# Reshaping a nanobody for the CbI regulator, mutation by mutation

The surface covered here is a mostly greasy patch on a bacterial protein, built from helices and the loops beside them. Isoleucine, leucine, phenylalanine, alanine and methionine side chains make up much of it, with acidic and basic residues scattered among them. The target is CbI, the LysR-family regulator of an alkanesulfonate utilization operon, and the chain shown may be only one domain of it. LysR-family proteins are transcription regulators that bind DNA through a helix-turn-helix domain.

The binder is a nanobody. Nothing here was measured at the bench: the structures and the effects on binding are all computational predictions.

Target sequence: MNFQQLKIIREAARQDYNLTEVANMLYTSQSGVSRHIRELEEELGIEIFIRRGKRLLGMTEPGKALLSIAERILNEAQ

Starting nanobody: QVQLVESGGGVVQTGDSLMLSCTVSGHTSGILLMGWFRQTPRKQREFVAAIIVFDGRTIYGNSVKGRFTVSRDNAKNMVYLRMNSLKPEDTAVYFCAVLILELDSSGDLRVYRYWGQGTQVTVSS

Predicted structure:
């Protein structure tokens, strides 16, 4: 898991799980954001986000733990 | 670079308790999260419980809330899972896991996930 994936997790929570807005805020494509999320969930073997179809609605409990870690790491990197 | 060894699994009866332990050894500086997952033959690996190292906050899967407790021993780099009121649906291979902040081969910081080999828990009806 790299810093770009940590930024995507944090920004998804900030943008109310709107991946188009996540992509805009991170200066990248929505399809790239979606791929990074899927790759991360496959790597970890868990669902980070709660879904309806392809739409993200919120975070799972392990997703909330990962968000706390991402916030800590990204704040210390500043 | 880290090794995780689970122990404490076994065969028990419905309503019994068990405690699992996991020893984390190797380059253990930078551990961010310690936790437990479980795997049955019919399902994907399920999140069970975790503890966030920097603030001690614990997180539980919905199916185990109120029955399971995760804890750790800071001095020994060990994480524990106390499982109370066990049910047949808790039967699984239980895996210890850590997230750890490490330098990669280029000297950049990354977060790595490590798994143990697992320990079997079987709950008879």
């Amino acid at each position: 898991m790299n810093f770009q994936q940590l930024k995507i997790i944090r920004e998804a929570a900030r943008q109310d799980y709107n991946l188009t807005e996540v992509a805009n805020m991170l200066y990248t494509s929505q399809s790239g954001v979606s791929r990074h999320i899927r790759e991360l969930e496959e790597e970890l073997g868990i669902e980070i986000f709660i879904r309806r179809g392809k739409r993200l609605l919120g975070m799972t409990e392990p997703g909330k733990a990962l968000l706390s870690i991402a916030e800590r790491i990204l704040n210390e990197a500043q | 670079q880290v090794q995780l060894v689970e122990s404490g699994g076994g065969v028990v009866q419905t309503g019994d308790s068990l405690m699992l332990s996991c020893t984390v050894s190797g380059h253990t500086s930078g551990i961010l999260l310690m936790g437990w997952f479980r795997q049955t033959p019919r399902k994907q690996r399920e999140f069970v419980a975790a503890i966030i190292v920097f603030d001690g906050r614990t997180i539980y899967g919905n199916s185990v809330k109120g029955r399971f407790t995760v804890s750790r021993d800071n001095a020994k780099n060990m994480v524990y899972l106390r499982m109370n009121s066990l049910k047949p649906e808790d039967t699984a291979v239980y895996f210890c896991a850590v997230l750890i902040l490490e330098l990669d081969s280029s000297g950049d910081l990354r977060v790595y996930r490590y798994w143990g080999q697992g320990t079997q828990v079987t709950v008879s009806s």

Numbering simply runs along each chain as shown, not by an antibody scheme.

In the starting design, CDR1 placed Leu32 and Leu33 against target Ile69. In CDR2, Ile52 covered target Ala65, Phe54 lay over target Ser68, Ile69 and Arg72, Arg57 hydrogen-bonded to Ser68, and Ile59 met Glu61. In CDR3, Leu109 touched target Phe3, Val111 paired backbone to backbone with Met1, and Arg113 reached Glu43 and Leu44. Two framework residues, Phe37 and Phe47, rested on target Ile46 and Pro62. Each design below was compared with the working design, meaning the best one so far.

## Phe54 to Glu, with Arg110 to Tyr

The first design changed Phe54 in CDR2 and Arg110 in CDR3. Together, the mutations were predicted to diminish binding, so the starting design remained the working design. Phe54 had covered target Ser68, Ile69 and Arg72, while Arg110 had only grazed Met1 and Asn2. Neither new side chain could be placed reliably by the model. A likely reason is that glutamate, charged and without a ring, is a poor replacement for phenylalanine over Ile69, though the pair was not separated.

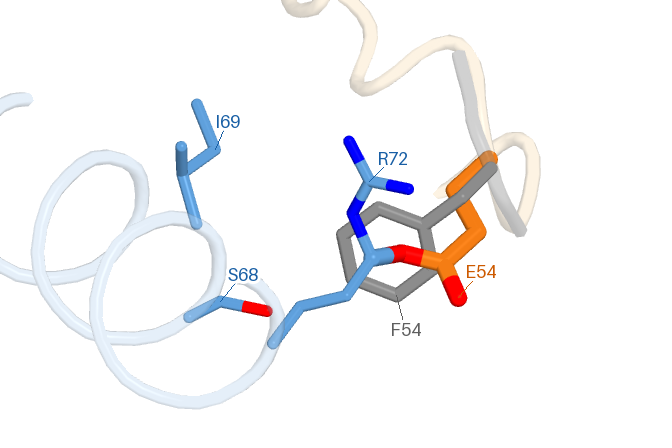
Close-up of Phe54 to Glu, with the old side chain in gray, the new one in orange and target residues Ser68, Ile69 and Arg72 in blue. Dashes in these pictures mark polar contacts in a single prediction; the text follows the consensus of the predictions, so the two can differ.

## Val111 to Thr

Here a single CDR3 residue changed, Val111 to Thr. This mutation alone was predicted to diminish binding, and it was dropped. Val111 had touched target Met1 with its side chain and hydrogen-bonded to it backbone to backbone. The model gave no dependable position for Thr111. The two side chains are close in size, so the added polarity beside a greasy methionine is the probable drawback.

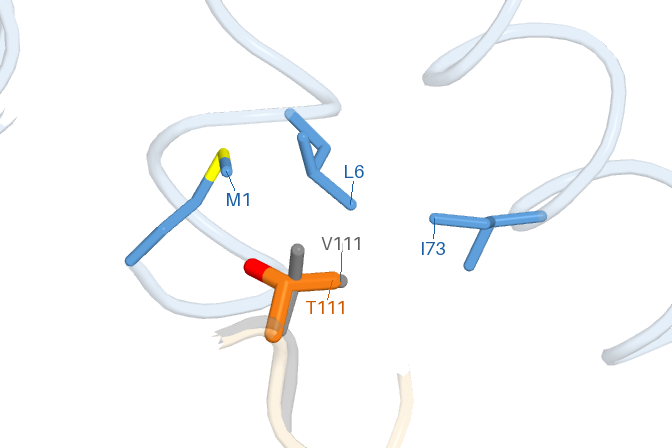
Close-up of Val111 to Thr, with target residues Met1, Leu6 and Ile73.

## Arg113 to Gln

This design replaced Arg113, also in CDR3, with glutamine. The change was predicted to boost binding, and Gln113 entered the working design. Arg113 had hydrogen-bonded to the backbone of target Glu43 and lain against Leu44. Gln113 kept only the Leu44 contact, while Leu32 in CDR1 now also reached target Ile73. Losing a hydrogen bond would not suggest a gain, so the contacts leave this result largely unexplained.

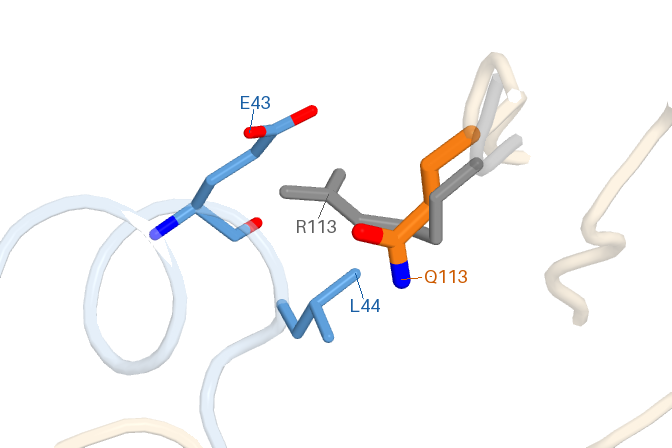
Close-up of Arg113 to Gln, with target residues Glu43 and Leu44.

## Leu32 to Ser

Leu32 in CDR1 became serine, a smaller and polar residue. Predicted binding was about the same, and the working design kept Leu32. The leucine had touched target Ile69 and Ile73; Ser32 held on to Ile69 alone. The backbone hydrogen bond between Val111 and target Met1 also disappeared. In exchange, Leu101 met Met1, and Leu103 met Phe3 and Glu76. These gains may have offset the losses.

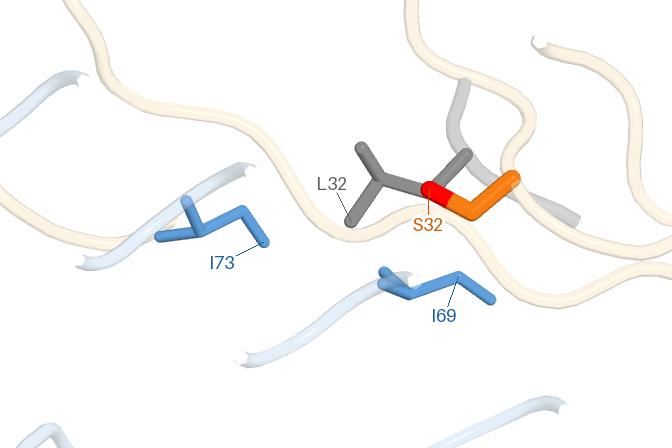
Close-up of Leu32 to Ser, with target residues Ile69 and Ile73.

## Phe54 to Leu, Arg57 to Lys, Leu99 to Val and Leu109 to Phe

Four mutations came together, two in CDR2 (positions 54 and 57) and two in CDR3 (positions 99 and 109). The set was predicted to diminish binding greatly and was not kept. Before the change, Phe54 covered target Ser68, Ile69 and Arg72, Arg57 hydrogen-bonded to Ser68, and Leu109 sat on Phe3. Leu99 made only glancing contact with Leu44 and Leu66. None of the four replacements had a trustworthy placement. Losing the ring at position 54 may have contributed, but the set cannot be untangled.

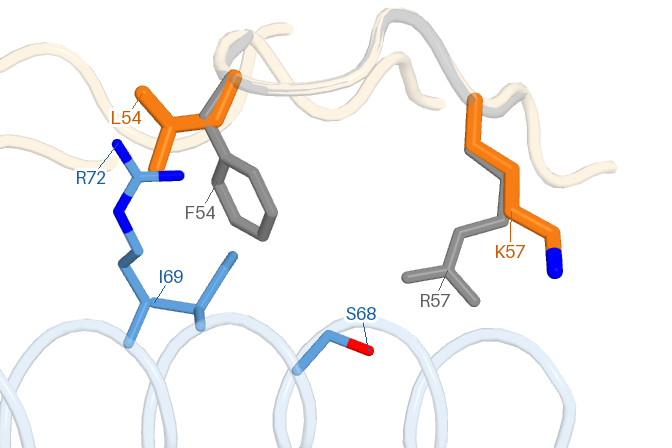
Close-up of Phe54 to Leu and Arg57 to Lys, laid onto the earlier design's pose, with target residues Ser68, Ile69 and Arg72.

## Leu101 to Ile, with Leu109 to Ile

Two CDR3 leucines were exchanged for isoleucine, a side chain of the same size but different shape. The pair was predicted to boost binding, and both mutations were carried forward. Leu101 had made only slight contact with target Ile73, whereas Ile101 rested firmly on it. Ile109 kept the Phe3 contact, and Arg110 gained one with Asn2, though Leu32 lost its touch on Ile73. The firmer greasy contact at position 101 may have helped, but the two changes were never tested apart.

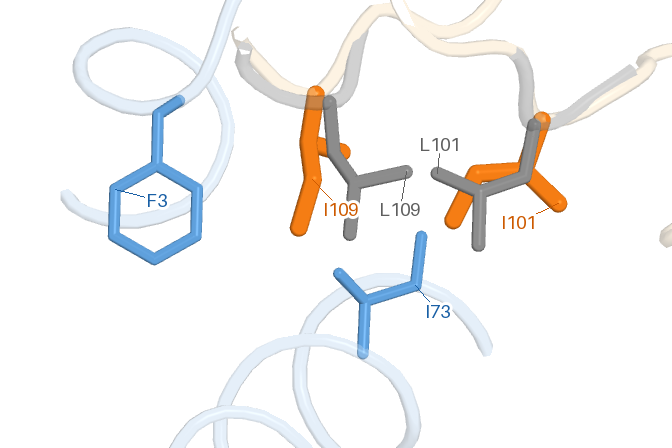
Close-up of Leu109 to Ile and Leu101 to Ile, with target residues Phe3 and Ile73.

## Val111 to Lys, with Gln113 to Tyr

Both mutations fell in CDR3, placing a long charged residue at 111 and an aromatic one at 113. Together they were predicted to diminish binding greatly, so the working design was unchanged. In it, Val111 held target Met1 through side chain and backbone, and Gln113 touched Leu44 and hydrogen-bonded to its backbone. The model could not settle either replacement. A positive charge beside Met1 is a plausible part of the problem, in line with the earlier result for polar threonine.

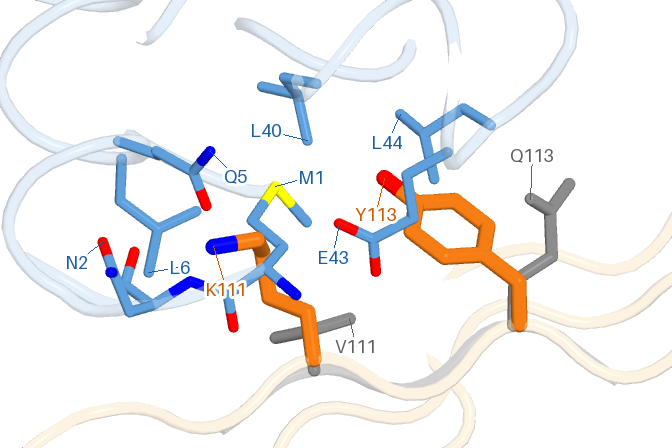
Close-up of Val111 to Lys and Gln113 to Tyr, laid onto the earlier design's pose, with target residues Met1, Asn2, Gln5, Leu6, Leu40, Glu43 and Leu44.

## Leu32 to Trp

Leu32 in CDR1 was changed to tryptophan, the largest side chain available. This lone mutation was predicted to diminish binding greatly and was rejected. It did so despite wider contact: Leu32 had touched only target Ile69, while Trp32 reached Ile69, Arg72 and Ile73. Ile101 and Ile109 also picked up new neighbors. Against that, Arg110 lost Asn2, and Val111 lost its backbone hydrogen bond with Met1. The bulk of tryptophan may have disturbed CDR3, although the contacts alone do not account for so large a drop.

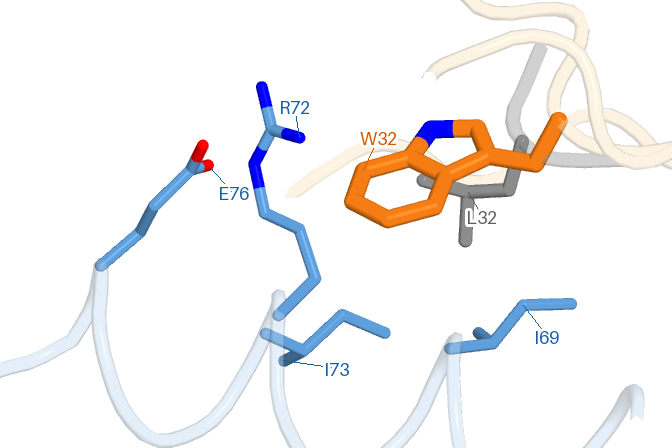
Close-up of Leu32 to Trp, with target residues Ile69, Arg72, Ile73 and Glu76.

## Leu32 to Tyr, Phe54 to Trp, Ile59 to Phe and Gln113 to Asp

This design enlarged three side chains, at position 32 in CDR1 and at 54 and 59 in CDR2, and put an acid at 113 in CDR3. The combination was predicted to diminish binding greatly, and none of it was retained. Tyr32 gained target Arg72 and Ile73 and a hydrogen bond to Glu76. Trp54 kept the contacts of Phe54, and Phe59 added Lys64 to those with Glu61 and Ala65. Asp113, however, only skimmed Glu43 and Leu44, losing the hydrogen bond made by Gln113. Repulsion between Asp113 and Glu43, both acidic, is one possible cause among four changes.

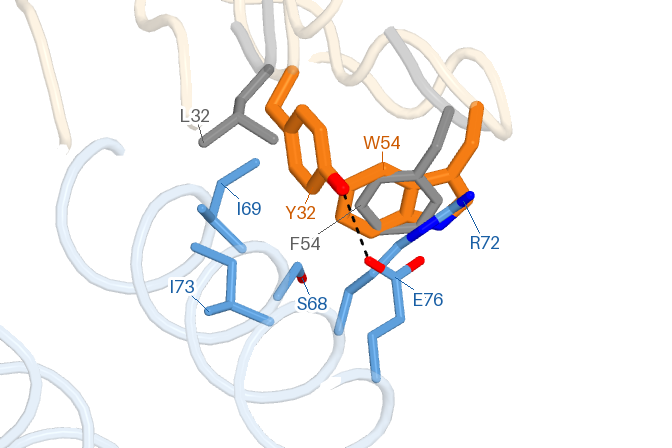
Close-up of Phe54 to Trp and Leu32 to Tyr, with target residues Ser68, Ile69, Arg72, Ile73 and Glu76.

## Leu33 to Asn, Phe54 to Ile, Ile101 to Val and Arg110 to Lys

One mutation sat in CDR1, one in CDR2 and two in CDR3. As a group they were predicted to diminish binding greatly, leaving the working design in place. Leu33 had rested on target Ile69, Phe54 on Ser68, Ile69 and Arg72, Ile101 on Ile73, and Arg110 on Asn2. No replacement was modelled with a reliable position. Polar asparagine is an unlikely match for Ile69, but its share of the loss is unknown.

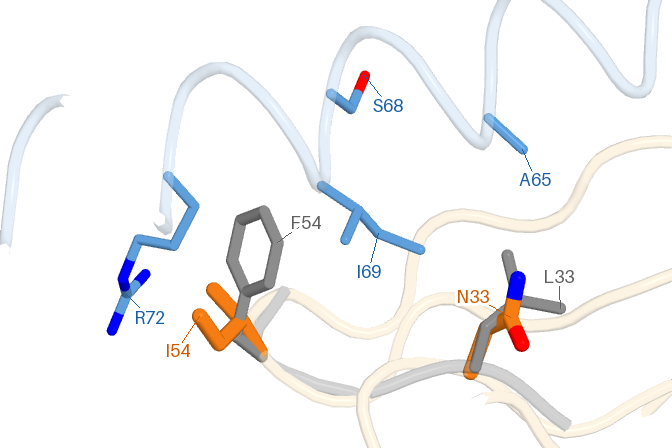
Close-up of Phe54 to Ile and Leu33 to Asn, laid onto the earlier design's pose, with target residues Ala65, Ser68, Ile69 and Arg72.

## Leu32 to Gln, Ile52 to Val, Ile101 to Lys and Arg110 to Val

These mutations spanned CDR1 (position 32), CDR2 (52) and CDR3 (101 and 110). The set was predicted to boost binding, and all four were kept. Gln32 touched target Ile69 and also Ile73, and Val52 stayed on Ala65. Lys101 kept Ile73 and formed a salt bridge with Glu76. Val110 merely brushed Met1, giving up Asn2, while Ile109 added Ile73. The new pairing of opposite charges is a reasonable explanation, though the other changes may matter as much.

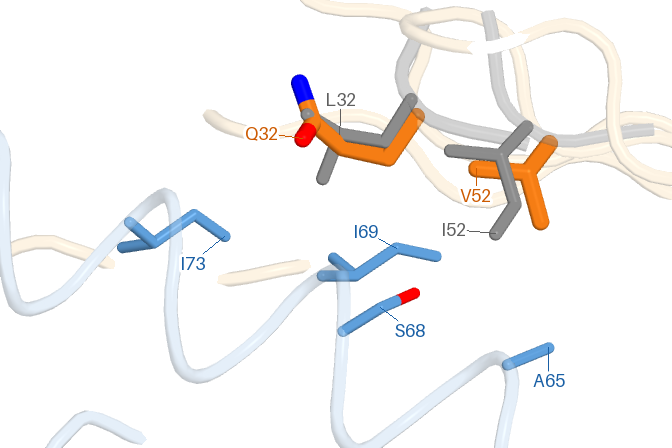
Close-up of Leu32 to Gln and Ile52 to Val, with target residues Ala65, Ser68, Ile69 and Ile73.

## Leu33 to Phe

Leu33 in CDR1 was replaced by the larger, aromatic phenylalanine. On its own, this was predicted to diminish binding, and Leu33 stayed. Phe33 kept target Ile69 and added Ala65. Elsewhere, Phe47 lost Ile46 and Ile59 lost Pro62. The extra size may have cost more at neighboring positions than it gained locally.

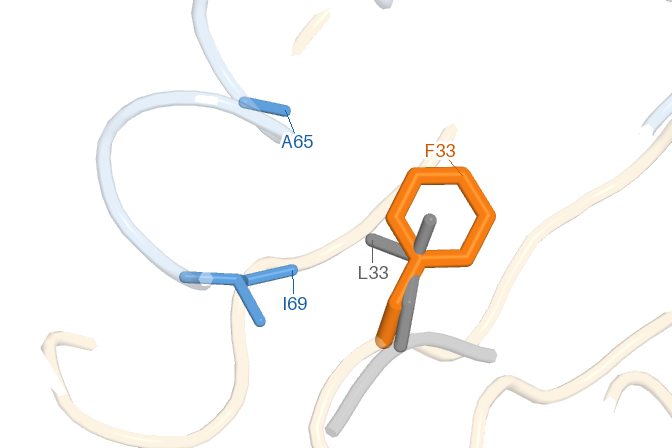
Close-up of Leu33 to Phe, with target residues Ala65 and Ile69.

## Gln32 to Leu, with Gln113 to Arg

This design restored the starting residues at position 32 in CDR1 and position 113 in CDR3. The pair was predicted to diminish binding greatly, so both glutamines remained. Leu32 touched the same target residues as Gln32, Ile69 and Ile73. Arg113 kept Leu44 and hydrogen-bonded to the backbones of both Glu43 and Leu44, where Gln113 had bonded only to that of Leu44. The contacts do not explain the loss.

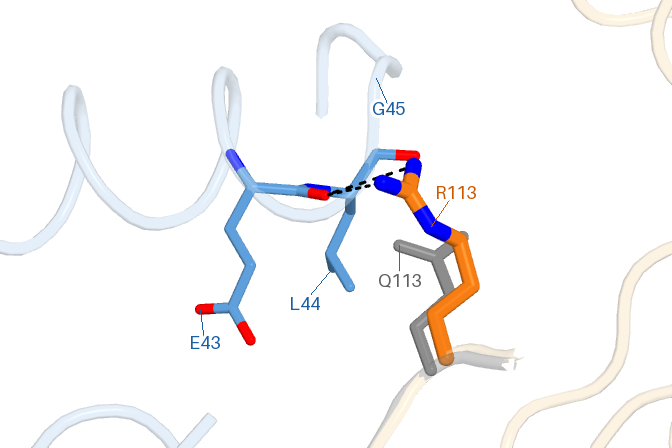
Close-up of Gln113 to Arg, with target residues Glu43, Leu44 and Gly45.

## Arg57 to Gly, with Ile109 to Val

Arg57 in CDR2 lost its side chain, and Ile109 in CDR3 was shortened to valine. Together, these mutations were predicted to diminish binding greatly and were discarded. Arg57 had been in light contact with target Lys64, Ala65 and Ser68, and Gly57 had no lasting contact at all. Val109 kept Phe3 but lost Ile73. Smaller side chains probably left less surface covered, with the two effects unseparated.

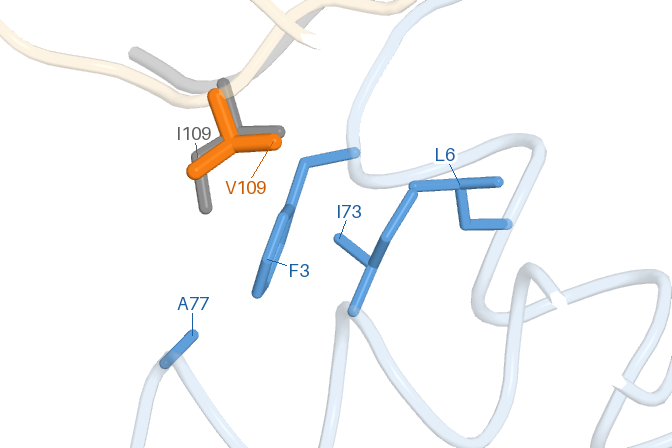
Close-up of Ile109 to Val, with target residues Phe3, Leu6, Ile73 and Ala77.

## Gln32 to Lys, with Val52 to Pro

Position 32 in CDR1 received a positive charge, and position 52 in CDR2 a proline. The two were predicted to diminish binding greatly, and the working design stood. Gln32 had touched target Ile69 and Ile73, and Val52 had covered Ala65. Neither new residue could be placed with assurance. A charged lysine may suit the two isoleucines less well than neutral glutamine, but proline could equally be responsible.

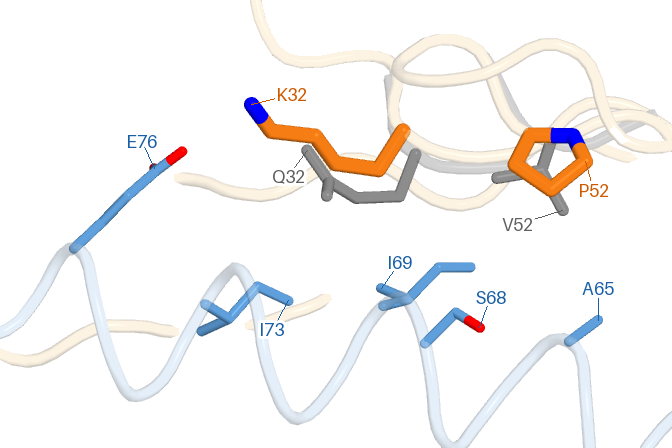
Close-up of Gln32 to Lys and Val52 to Pro, with target residues Ala65, Ser68, Ile69, Ile73 and Glu76.

## Gly30 to Asn, Leu33 to Met, Val110 to Ile and Tyr112 to Lys

Two mutations fell in CDR1 (30 and 33) and two in CDR3 (110 and 112). The group was predicted to boost binding and was adopted whole. Met33 kept the contact with target Ile69, as expected of another greasy side chain. Ile110 brushed Asn2 as well as Met1, and Val111 gained Leu6. Positions 30 and 112 had no lasting target contact before or after, so the contacts give little reason for the gain.

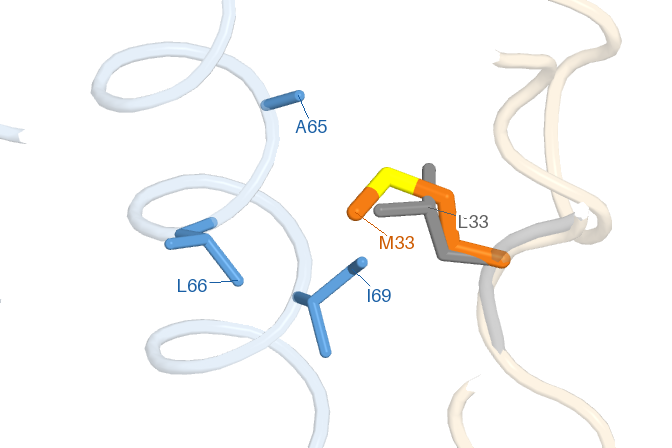
Close-up of Leu33 to Met, with target residues Ala65, Leu66 and Ile69.

## The overall best design

That last design was the overall best, predicted to bind far more strongly than the starting nanobody. It differs from the start by Gly30 to Asn, Leu32 to Gln, Leu33 to Met, Ile52 to Val, Leu101 to Lys, Leu109 to Ile, Arg110 to Ile, Tyr112 to Lys and Arg113 to Gln.

Final nanobody: QVQLVESGGGVVQTGDSLMLSCTVSGHTSNIQMMGWFRQTPRKQREFVAAIVVFDGRTIYGNSVKGRFTVSRDNAKNMVYLRMNSLKPEDTAVYFCAVLIKELDSSGDIIVKQYWGQGTQVTVSS

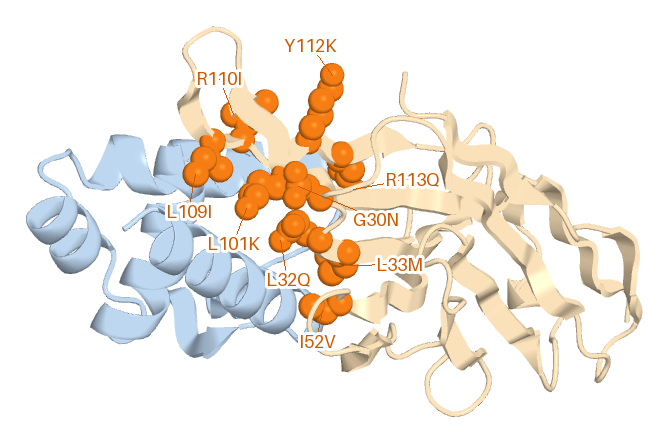
The whole final complex, with the target in pale blue, the binder in pale orange and the side chains that differ from the start shown as orange spheres.

## What this target wants from a binder

The predictions favor a greasy core around target Ile69. Position 33 did best with leucine or methionine; phenylalanine alone was worse, and asparagine appeared only in a failing group. Phe54 was never improved upon: Glu, Leu, Trp and Ile all came in losing designs, though always with other mutations. Val52 served well over Ala65.

Position 32 favors a modest, uncharged side chain. Serine matched leucine, glutamine arrived in an improved set, and tryptophan alone was strongly unfavorable.

In CDR3, Val111 is best left alone beside Met1, since even threonine was worse. Isoleucine at 109 suits Phe3 and Ile73, while Phe and Val there came only in losing combinations. Lysine at 101 can pair with Glu76, a promising feature whose separate value is untested. Glutamine at 113 is the best-supported replacement, having beaten arginine on its own; Tyr and Asp there appeared only in losing combinations. Arg57 also seems worth keeping, with the same caution about combined changes.

The broader lesson is to avoid excess bulk in CDR1 and polar or charged replacements at the greasy contacts of positions 33, 54 and 111. More contacts did not reliably mean stronger predicted binding: Trp32 touched more of the target and still fared far worse.